The starting design was an antibody Fv set against a PadR-family transcription regulator from Eubacteriales, possibly just one domain of that protein.

Target: MARGKKSDKDSGHSFEDYFKRAASPMLVLYLLSEEPMYVYQMTQELERRSFGVYTLSLLYPVIYRLVDQGYLEEGDKQISPDNRVRQYYRITDAGREYLHSLFPRYLKLHQAVLDIMDAGTDLGGSNR

Starting design: VH: EVQLVESGGGLVQPGGSLRLSCAASGFDIDIERIHWVRQAPGKGLEWVASIRPSLGTTYYADSVKGRFTISADTSKNTAYLQMNSLRAEDTAVYYCARGKGLMALAYWGQGTLVTVSS VL: DIQMTQSPSSLSASVGDRVTITCRASQSISSYLAWYQQKPGKAPKLLIYSADNLASGVPSRFSGSRSGTDFTLTISSLQPEDFATYYCQQHYSPPYTFGQGTKVEIK

Predicted complex (target, then binder):
């Protein structure tokens, strides 16, 4: 047998996994800054708005941490458009302030990466 | 590239109805929030309504609540403002605009005039 | 509803002047405040979003700042093309209210 092992995707996290996890708190705060949502709805919106790049992310740990930090709160349970009782979440005033602080910090880090790579082009402009 | 084109304005009597259209190109309204903003002749800007088509979520200014309905047809990439029970104070240029996250209303149409006069 | 109080309602200035326009929110809106420029017969144009971020293509002579619920638009050296009406808008929560506007006229 020349080669015994398949690609080992399940032994650790990909570059994309680390990147998405780092960005998820900011993106969750952003979605909820617009209107309350339940978790599955947030995952659908992330995927839709990213044209499929931000797929299937486990958001519960992110959401629970943001609630513990006072940046999100649990809203009322409501009947969602798919006729299921779901826990809605919403952003607090503290969460809105935190989101405002995060985006400039992200942009600064993003630009620093581009500067190190000697890349002059903003890859994140308008929609594709 | 990104364009918003309003249509459907015109002259209408008080109590009448009119439907405005906002045809979008260069982006998919299903992933955006669309707004209507109006400006009466010689007056300031007044936010009217918004919709996020993917969620169906709508919001209205108190001045139009119960009389106006914002909607979207994502298959036509078009938003609508159904205006009922029109009053003289609804006379304005109506703009549609694309709200993009933290960037507020970055893209605007050129507006369509609605005149409510007896 | 969040009321946005804009001042002055109008001002006269000369080319090269430093112009300051203020907008006060009736409650905290964090930094979710935008500034727009509008010329007669035209749609508004976004200048500043999130209180102090310059929109794409807007000259660097425009700047925004925040102090609590007070927001300021500054034009460091007024140019002929800057004679227009300026509006603030909170984009914190619906209804997304505008200020009443400030008309900047040639002296």
């Amino acid at each position: 047998m020349a080669r015994g092992k398949k690609s080992d995707k399940d032994s650790g996290h990909s570059f994309e996994d680390y990147f998405k996890r780092a960005a998820s708190p900011m993106l969750v705060l952003y979605l909820l800054s617009e209107e309350p949502m339940y978790v599955y709805q947030m995952t659908q919106e992330l995927e839709r708005r990213s044209f499929g790049v931000y797929t299937l992310s486990l958001l519960y740990p992110v959401i629970y941490r943001l609630v513990d930090q006072g940046y999100l709160e649990e809203g009322d349970k409501q009947i969602s458009p798919d006729n299921r009782v779901r826990q809605y979440y919403r952003i607090t005033d503290a969460g809105r302030e935190y989101l405002h602080s995060l985006f400039p910090r992200y942009l600064k880090l993003h630009q620093a990466v581009l500067d190190i790579m000697d890349a002059g082009t903003d890859l994140g402009g308008s929609n594709r | 590239e990104v364009q918003l084109v309003e249509s459907g304005g015109g002259l209408v009597q008080p109590g009448g109805s009119l439907r405005l259209s906002c045809a979008a190109s260069g982006f998919d309204i299903d992933i955006e929030r669309i707004h209507w903003v109006r400006q009466a002749p010689g007056k300031g800007l007044e936010w009217v309504a918004s919709i996020r088509p993917s969620l169906g979520t709508t919001y209205y200014a108190d001045s139009v609540k119960g009389r106006f309905t914002i909607s979207a047809d994502t298959s036509k990439n078009t938003a609508y403002l159904q205006m009922n029970s029109l009053r003289a104070e609804d006379t304005a240029v109506y703009y549609c605009a694309r709200g993009k996250g933290l960037m507020a209303l970055a893209y605007w149409g050129q507006g369509t005039l609605v005149t409510v006069s007896s | 509803d969040i009321q946005m109080t804009q001042s002055p309602s109008s001002l006269s200035a000369s080319v090269g002047d430093r112009v300051t326009i203020t907008c006060r929110a009736s409650q905290s809106i964090s930094s979710y405040l935008a500034w727009y420029q509008q010329k007669p017969g035209k749609a508004p144009k976004l200048l500043i979003y999130s209180a102090d971020n310059l929109a794409s293509g807007v000259p660097s002579r425009f700047s925004g700042s925040r102090s609590g619920t007070d927001f300021t638009l500054t034009i460091s050296s007024l140019q002929p093309e800057d004679f227009a009406t300026y509006y603030c808008q909170q984009h914190y929560s619906p209804p997304y209210t505008f200020g009443q506007g400030t008309k900047v006229e040639i002296k």

Structures and binding changes alike came from a computational model, and none was observed in an experiment. H: and L: mark the heavy and light chains, each numbered sequentially; target residues have no prefix.

The heavy chain sat on a charged patch. H:R33 formed salt bridges with E34 and E35, H:R52 with E34, and H:D30 with R48. H:S54 and H:T57 hydrogen-bonded to E45 and E35, while H:I31 and H:L55 supplied nonpolar packing and CDR-H3 reached Y30. The light chain lay along the helical stretch bearing D93, R96, E97 and H100.

## Step 1: H:30 and L:49

Swapping in H:D30Q and L:Y49Q gave a stronger predicted binder, which became the working design. In CDR-H1, the salt bridge to R48 gave way to glutamine packing against that arginine, and H:L55 picked up M37. Framework position L:49 had no persistent contact before or after. The charge pair was evidently dispensable, though the contacts did not explain the gain.

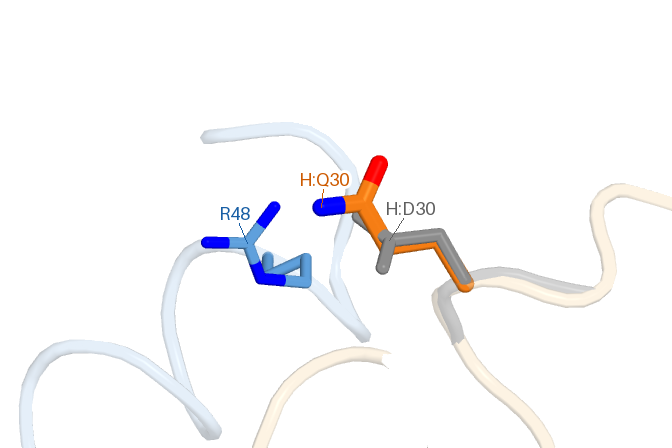
H:D30Q beside R48, with the old side chain gray, the new one orange and target residues blue. Each close-up shows one of several predicted models, with close polar atoms joined by dashes; some don't hold up in repeat predictions, and the text doesn't count them.

## Step 2: H:31 and L:31

Given H:I31V and L:S31Y, predicted binding rose, and both were carried forward. The smaller valine still rested on R48, R49 and F51. In CDR-L1, tyrosine traded serine's hydrogen bond to H100 for packing across E97 and H100. L:Y32 and L:Y92 each lost a backbone-mediated hydrogen bond with R96. The ring's broader surface may have outweighed those losses, but neither mutation was tested alone.

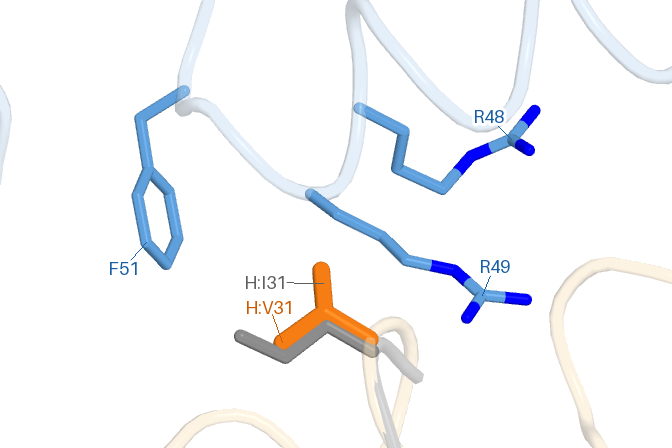
H:I31V among R48, R49 and F51.

## Step 3: L:28 and L:92

The L:S28L, L:Y92L mutant showed diminished binding in the model and was set aside. L:S28 had only grazed D93, and leucine there made no lasting contact. In CDR-L3, L:Y92 had hydrogen-bonded to D93 and lain against D93 and R96; leucine kept only R96. Losing the hydroxyl and ring beside the aspartate was the likelier cost.

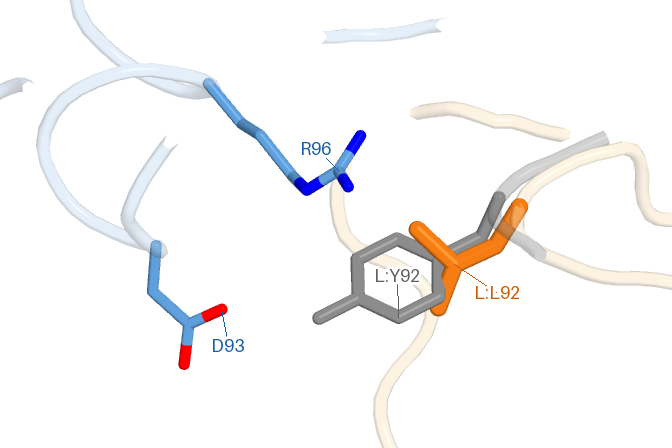
L:Y92L with D93 and R96.

## Step 4: H:30, H:31, H:103 and L:31

When H:Q30D, H:V31I, H:M103R and L:Y31S were made, predicted binding went down, so the working design stood. Three were reversions, which restored the R48 salt bridge but gave up the ring's packing on E97. In CDR-H3, methionine had leaned on E34; arginine added a salt bridge there and hydrogen bonds to S33 and the Y30 backbone, but came near the like-charged R49. These added polar contacts did not rescue the combination.

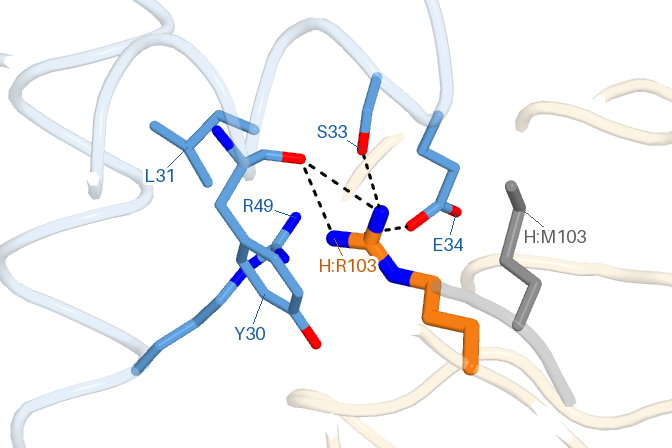
H:M103R amid Y30, L31, S33, E34 and R49.

## Step 5: L:30 and L:92

With L:S30F and L:Y92F swapped in, the binder ended up far weaker by prediction, and neither was kept. Each mutation removed a hydroxyl: L:S30 had hydrogen-bonded to E97, and L:Y92 to D93. Both phenylalanines packed against R96, and L:F30 against D93 too. Leaving two carboxylates without those donors probably hurt, in keeping with step 3.

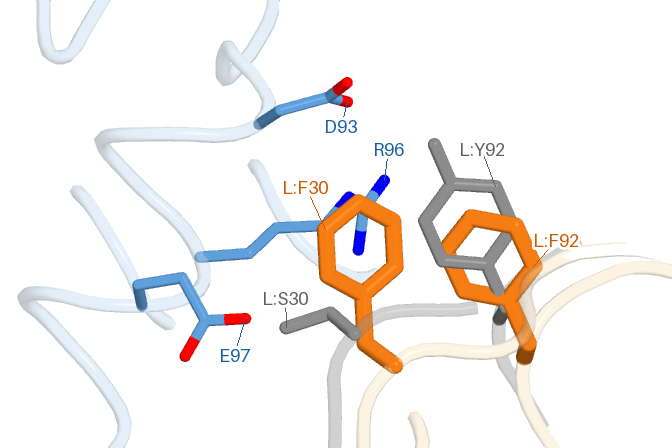
L:S30F and L:Y92F near D93, R96 and E97.

## Step 6: H:30 and L:30

Computed binding dropped sharply with H:Q30H and L:S30R, and the pair was discarded. The model could not place this variant reliably, so only the old contacts were known: H:Q30 on R48, and L:S30 on R96 and E97. Arginine might seem a natural partner for E97, but it could have crowded a serine-sized space and repelled R96.

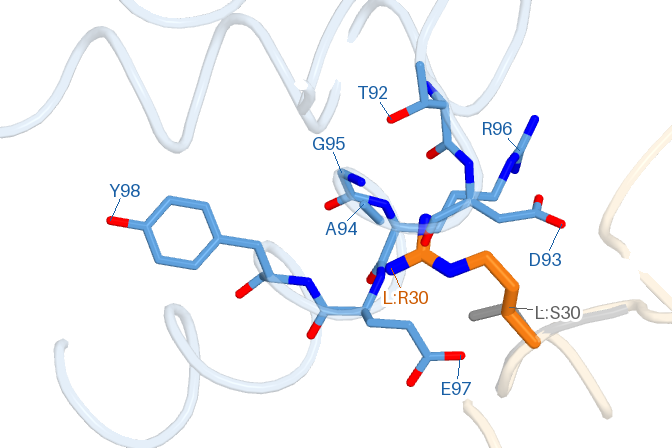
L:S30R overlaid on the earlier pose, beside target residues T92 through Y98.

## Step 7: H:30, H:101, H:102 and L:32

The mutant carrying H:Q30Y, H:G101L, H:L102V and L:Y32W had greatly diminished predicted binding and went no further. No dependable pose emerged. Previously H:Q30 had touched R48, H:G101 and H:L102 had held Y30 by a backbone hydrogen bond and packing, and L:Y32 had lain on S33 and R96. Three positions gained bulk, so crowding was plausible.

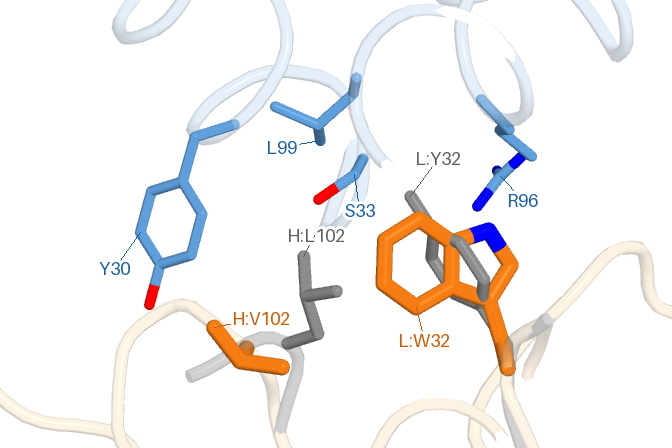
L:Y32W and H:L102V overlaid on the earlier pose, with Y30, S33, R96 and L99.

## Step 8: H:31 and H:33

Making H:V31Y and H:R33H sent predicted binding far down, and both were rejected. The variant's placement was uncertain. Histidine, shorter and mostly neutral, was unlikely to replace arginine's salt bridges to E34 and E35. Tyrosine may also have been too large for the spot against R48, R49 and F51, which had accepted valine and isoleucine.

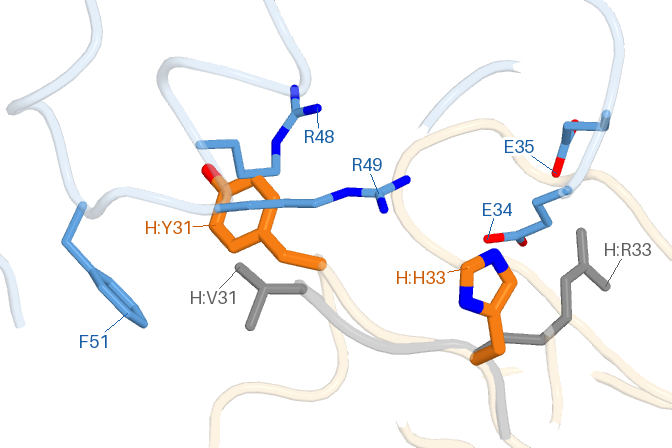
H:V31Y and H:R33H overlaid on the earlier pose, facing E34, E35, R48, R49 and F51.

## Step 9: H:52, L:30, L:32 and L:92

Swapping in H:R52G, L:S30R, L:Y32H and L:Y92Q left a much weaker predicted binder, which was not retained. It had no trustworthy pose. Glycine removed the CDR-H2 side chain that had paired with E34, while the light-chain mutations altered the residues facing S33, D93, R96 and E97. With both halves of the interface changed, blame could not be assigned.

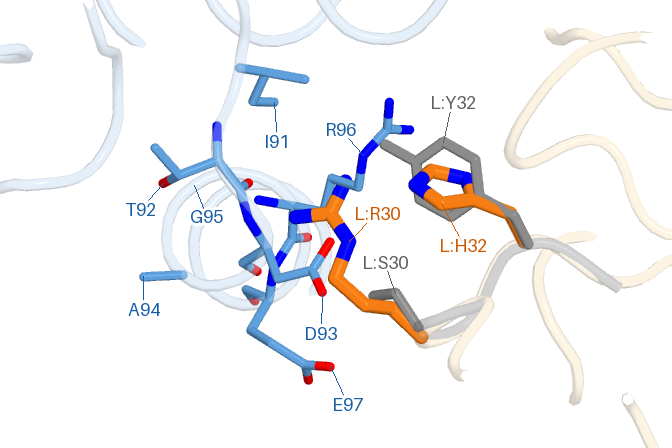
L:S30R and L:Y32H overlaid on the earlier pose, along target residues I91 through E97.

## Step 10: H:55 and H:57

Given H:L55H and H:T57R, modelled binding fell steeply, and the working design was unchanged. No reliable arrangement was found. In CDR-H2, leucine had nestled against E35, M37, Q41 and E45, and threonine had hydrogen-bonded to E35. The patch was acidic, yet this more basic pair did not suit it, perhaps because fit mattered more than charge.

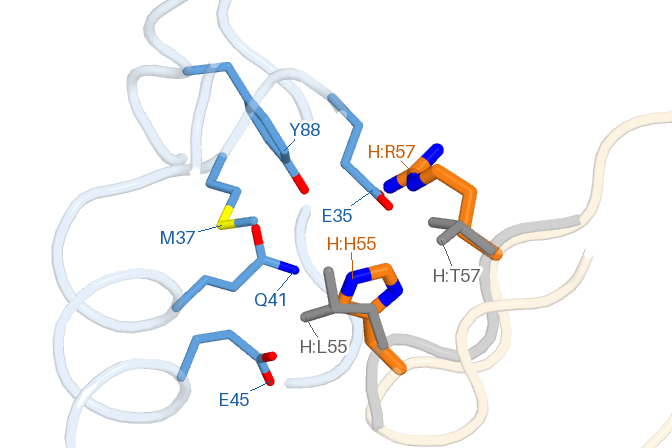
H:L55H and H:T57R overlaid on the earlier pose, with E35, M37, Q41, E45 and Y88.

## Step 11: H:52 and H:102

For the H:R52E, H:L102Y mutant, expected binding was severely diminished, and it was dropped. Its pose was unresolved. Glutamate might have relieved the like-charge approach of H:R52 to R49, but it would also have turned the E34 salt bridge into repulsion. Tyrosine added bulk where leucine had met Y30, another possible cost.

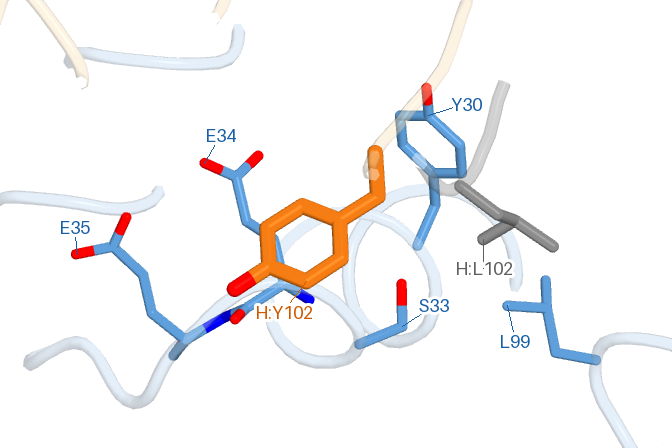
H:L102Y overlaid on the earlier pose, near Y30, S33, E34, E35 and L99.

## Step 12: H:54, L:32, L:92 and L:96

Once H:S54N, L:Y32L, L:Y92F and L:Y96W were made, predicted binding went down a long way, and none was adopted. The complex could not be modelled with confidence. Phenylalanine again removed the hydroxyl that had served D93, and asparagine may have disturbed serine's hydrogen bond to E45. L:Y32 had packed against S33 and R96, whereas L:Y96 had only brushed E34.

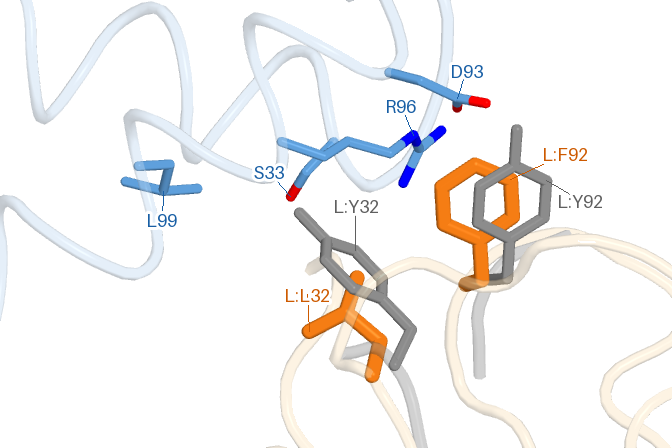
L:Y92F and L:Y32L overlaid on the earlier pose, with S33, D93, R96 and L99.

## Step 13: H:59, H:104, L:32 and L:96

With H:Y59G, H:A104G, L:Y32Q and L:Y96L swapped in, the binder came out stronger in the prediction and became the working design. L:Q32 gave up S33 but kept the packing on R96 and added a hydrogen bond to it, as suits an amide beside arginine. The other three positions had made little or no contact, and now made none that lasted.

CDR-H3 also rearranged: H:K100 took over the backbone hydrogen bond to Y30 from H:G101, and H:L102 moved from Y30 to E34. H:Q30 left R48. All four mutations shrank side chains, so the gain could have come from the new bond, the extra room, or both.

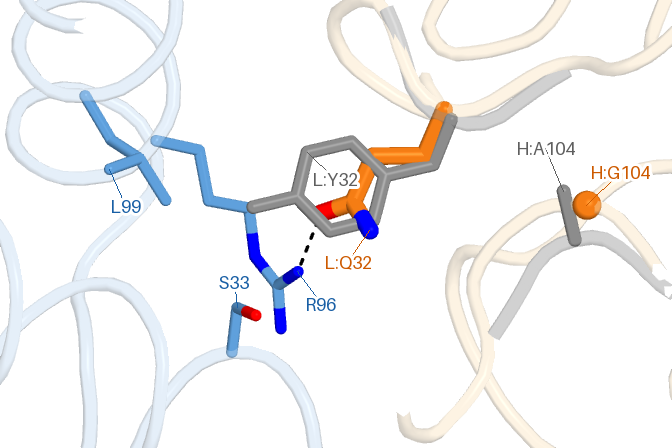
L:Y32Q and H:A104G, with S33, R96 and L99.

## Step 14: H:31, H:52, L:52 and L:53

Predicted binding plunged given H:V31I, H:R52L, L:D52S and L:N53K, and the set was abandoned. No credible pose resulted. Isoleucine had already fitted at H:31, and L:N53 had no regular partner. The likelier costs were losing the H:R52 salt bridge to E34 and the aspartate in CDR-L2 that had hydrogen-bonded to H100.

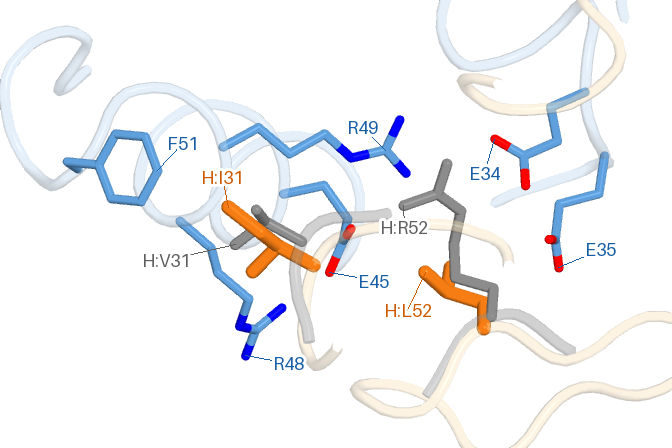
H:R52L and H:V31I overlaid on the earlier pose, with E34, E35, E45, R48, R49 and F51.

## Step 15: L:31 and L:52

The L:Y31S, L:D52S mutant had much diminished computed binding and was not kept. Tyrosine had covered E97 and H100, and aspartate had hydrogen-bonded to H100; neither serine held the target. The pose shifted, with H:L102 leaving E34 for Y30 and F103. Serine at L:31 had reached H100 in earlier designs containing L:D52, so removing both partners together may have released this edge.

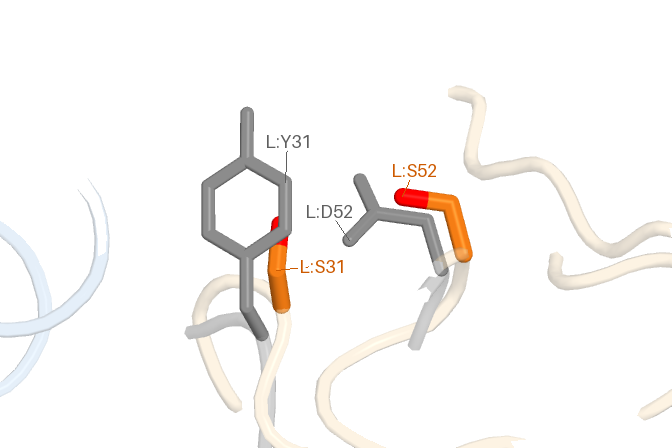
L:Y31S and L:D52S, with the old binder overlaid on the new pose and no target residue close enough to draw.

## Step 16: H:33 and L:31

Making H:R33K and L:Y31N took predicted binding far down, leaving the working design in place. Lysine kept the charge but lost both salt bridges and only skimmed E34, suggesting that arginine's reach and broad guanidinium group mattered. Asparagine lost the packing on E97 and H100. The pose shifted here too, and both losses may have contributed.

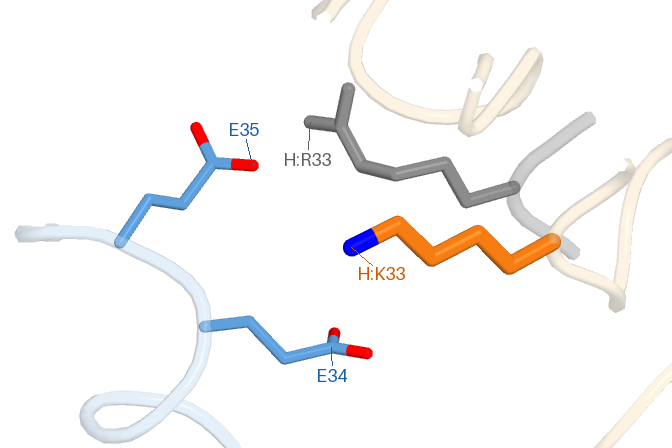
H:R33K beside E34 and E35.

## The best design and what the predictions favored

The step 13 design was best overall, with a confidently modelled interface and far better predicted binding than the start. It carried H:D30Q, H:I31V, H:Y59G, H:A104G, L:S31Y, L:Y32Q, L:Y49Q and L:Y96L.

Final design: VH: EVQLVESGGGLVQPGGSLRLSCAASGFDIQVERIHWVRQAPGKGLEWVASIRPSLGTTGYADSVKGRFTISADTSKNTAYLQMNSLRAEDTAVYYCARGKGLMGLAYWGQGTLVTVSS VL: DIQMTQSPSSLSASVGDRVTITCRASQSISYQLAWYQQKPGKAPKLLIQSADNLASGVPSRFSGSRSGTDFTLTISSLQPEDFATYYCQQHYSPPLTFGQGTKVEIK

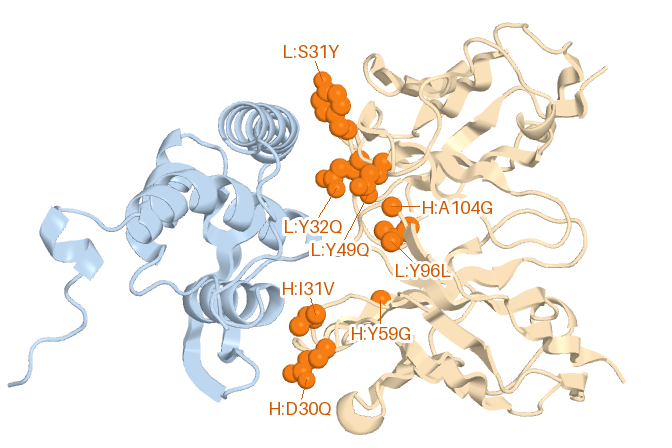
The whole final complex, with the target pale blue, the binder pale orange and side chains that differ from the start as orange spheres.

Mutations always came in groups, so preferences at single positions remained inferences. On the heavy chain, the predictions favored arginines at H:33 for E34 and E35 and at H:52 for E34. Around them, they favored a compact aliphatic residue at H:31 against R48, R49 and F51, leucines at H:55 and H:102, and small hydroxyl side chains at H:54 and H:57 for E45 and E35.

On the light chain, they favored tyrosine at L:92 for D93, serine at L:30 and glutamine at L:32 beside R96, and tyrosine at L:31 with aspartate at L:52 around H100. Framework L:R66 paired with E97 in both the starting and final designs, but was never varied.

The changes to avoid were replacing either heavy-chain arginine, even with lysine at H:33, removing the L:92 hydroxyl, putting bulky residues at L:30 or H:31, and stripping both partners from H100. Adding positive charge near the target's acidic residues was not enough: the predictions favored side chains whose size and hydrogen bonding also matched the site.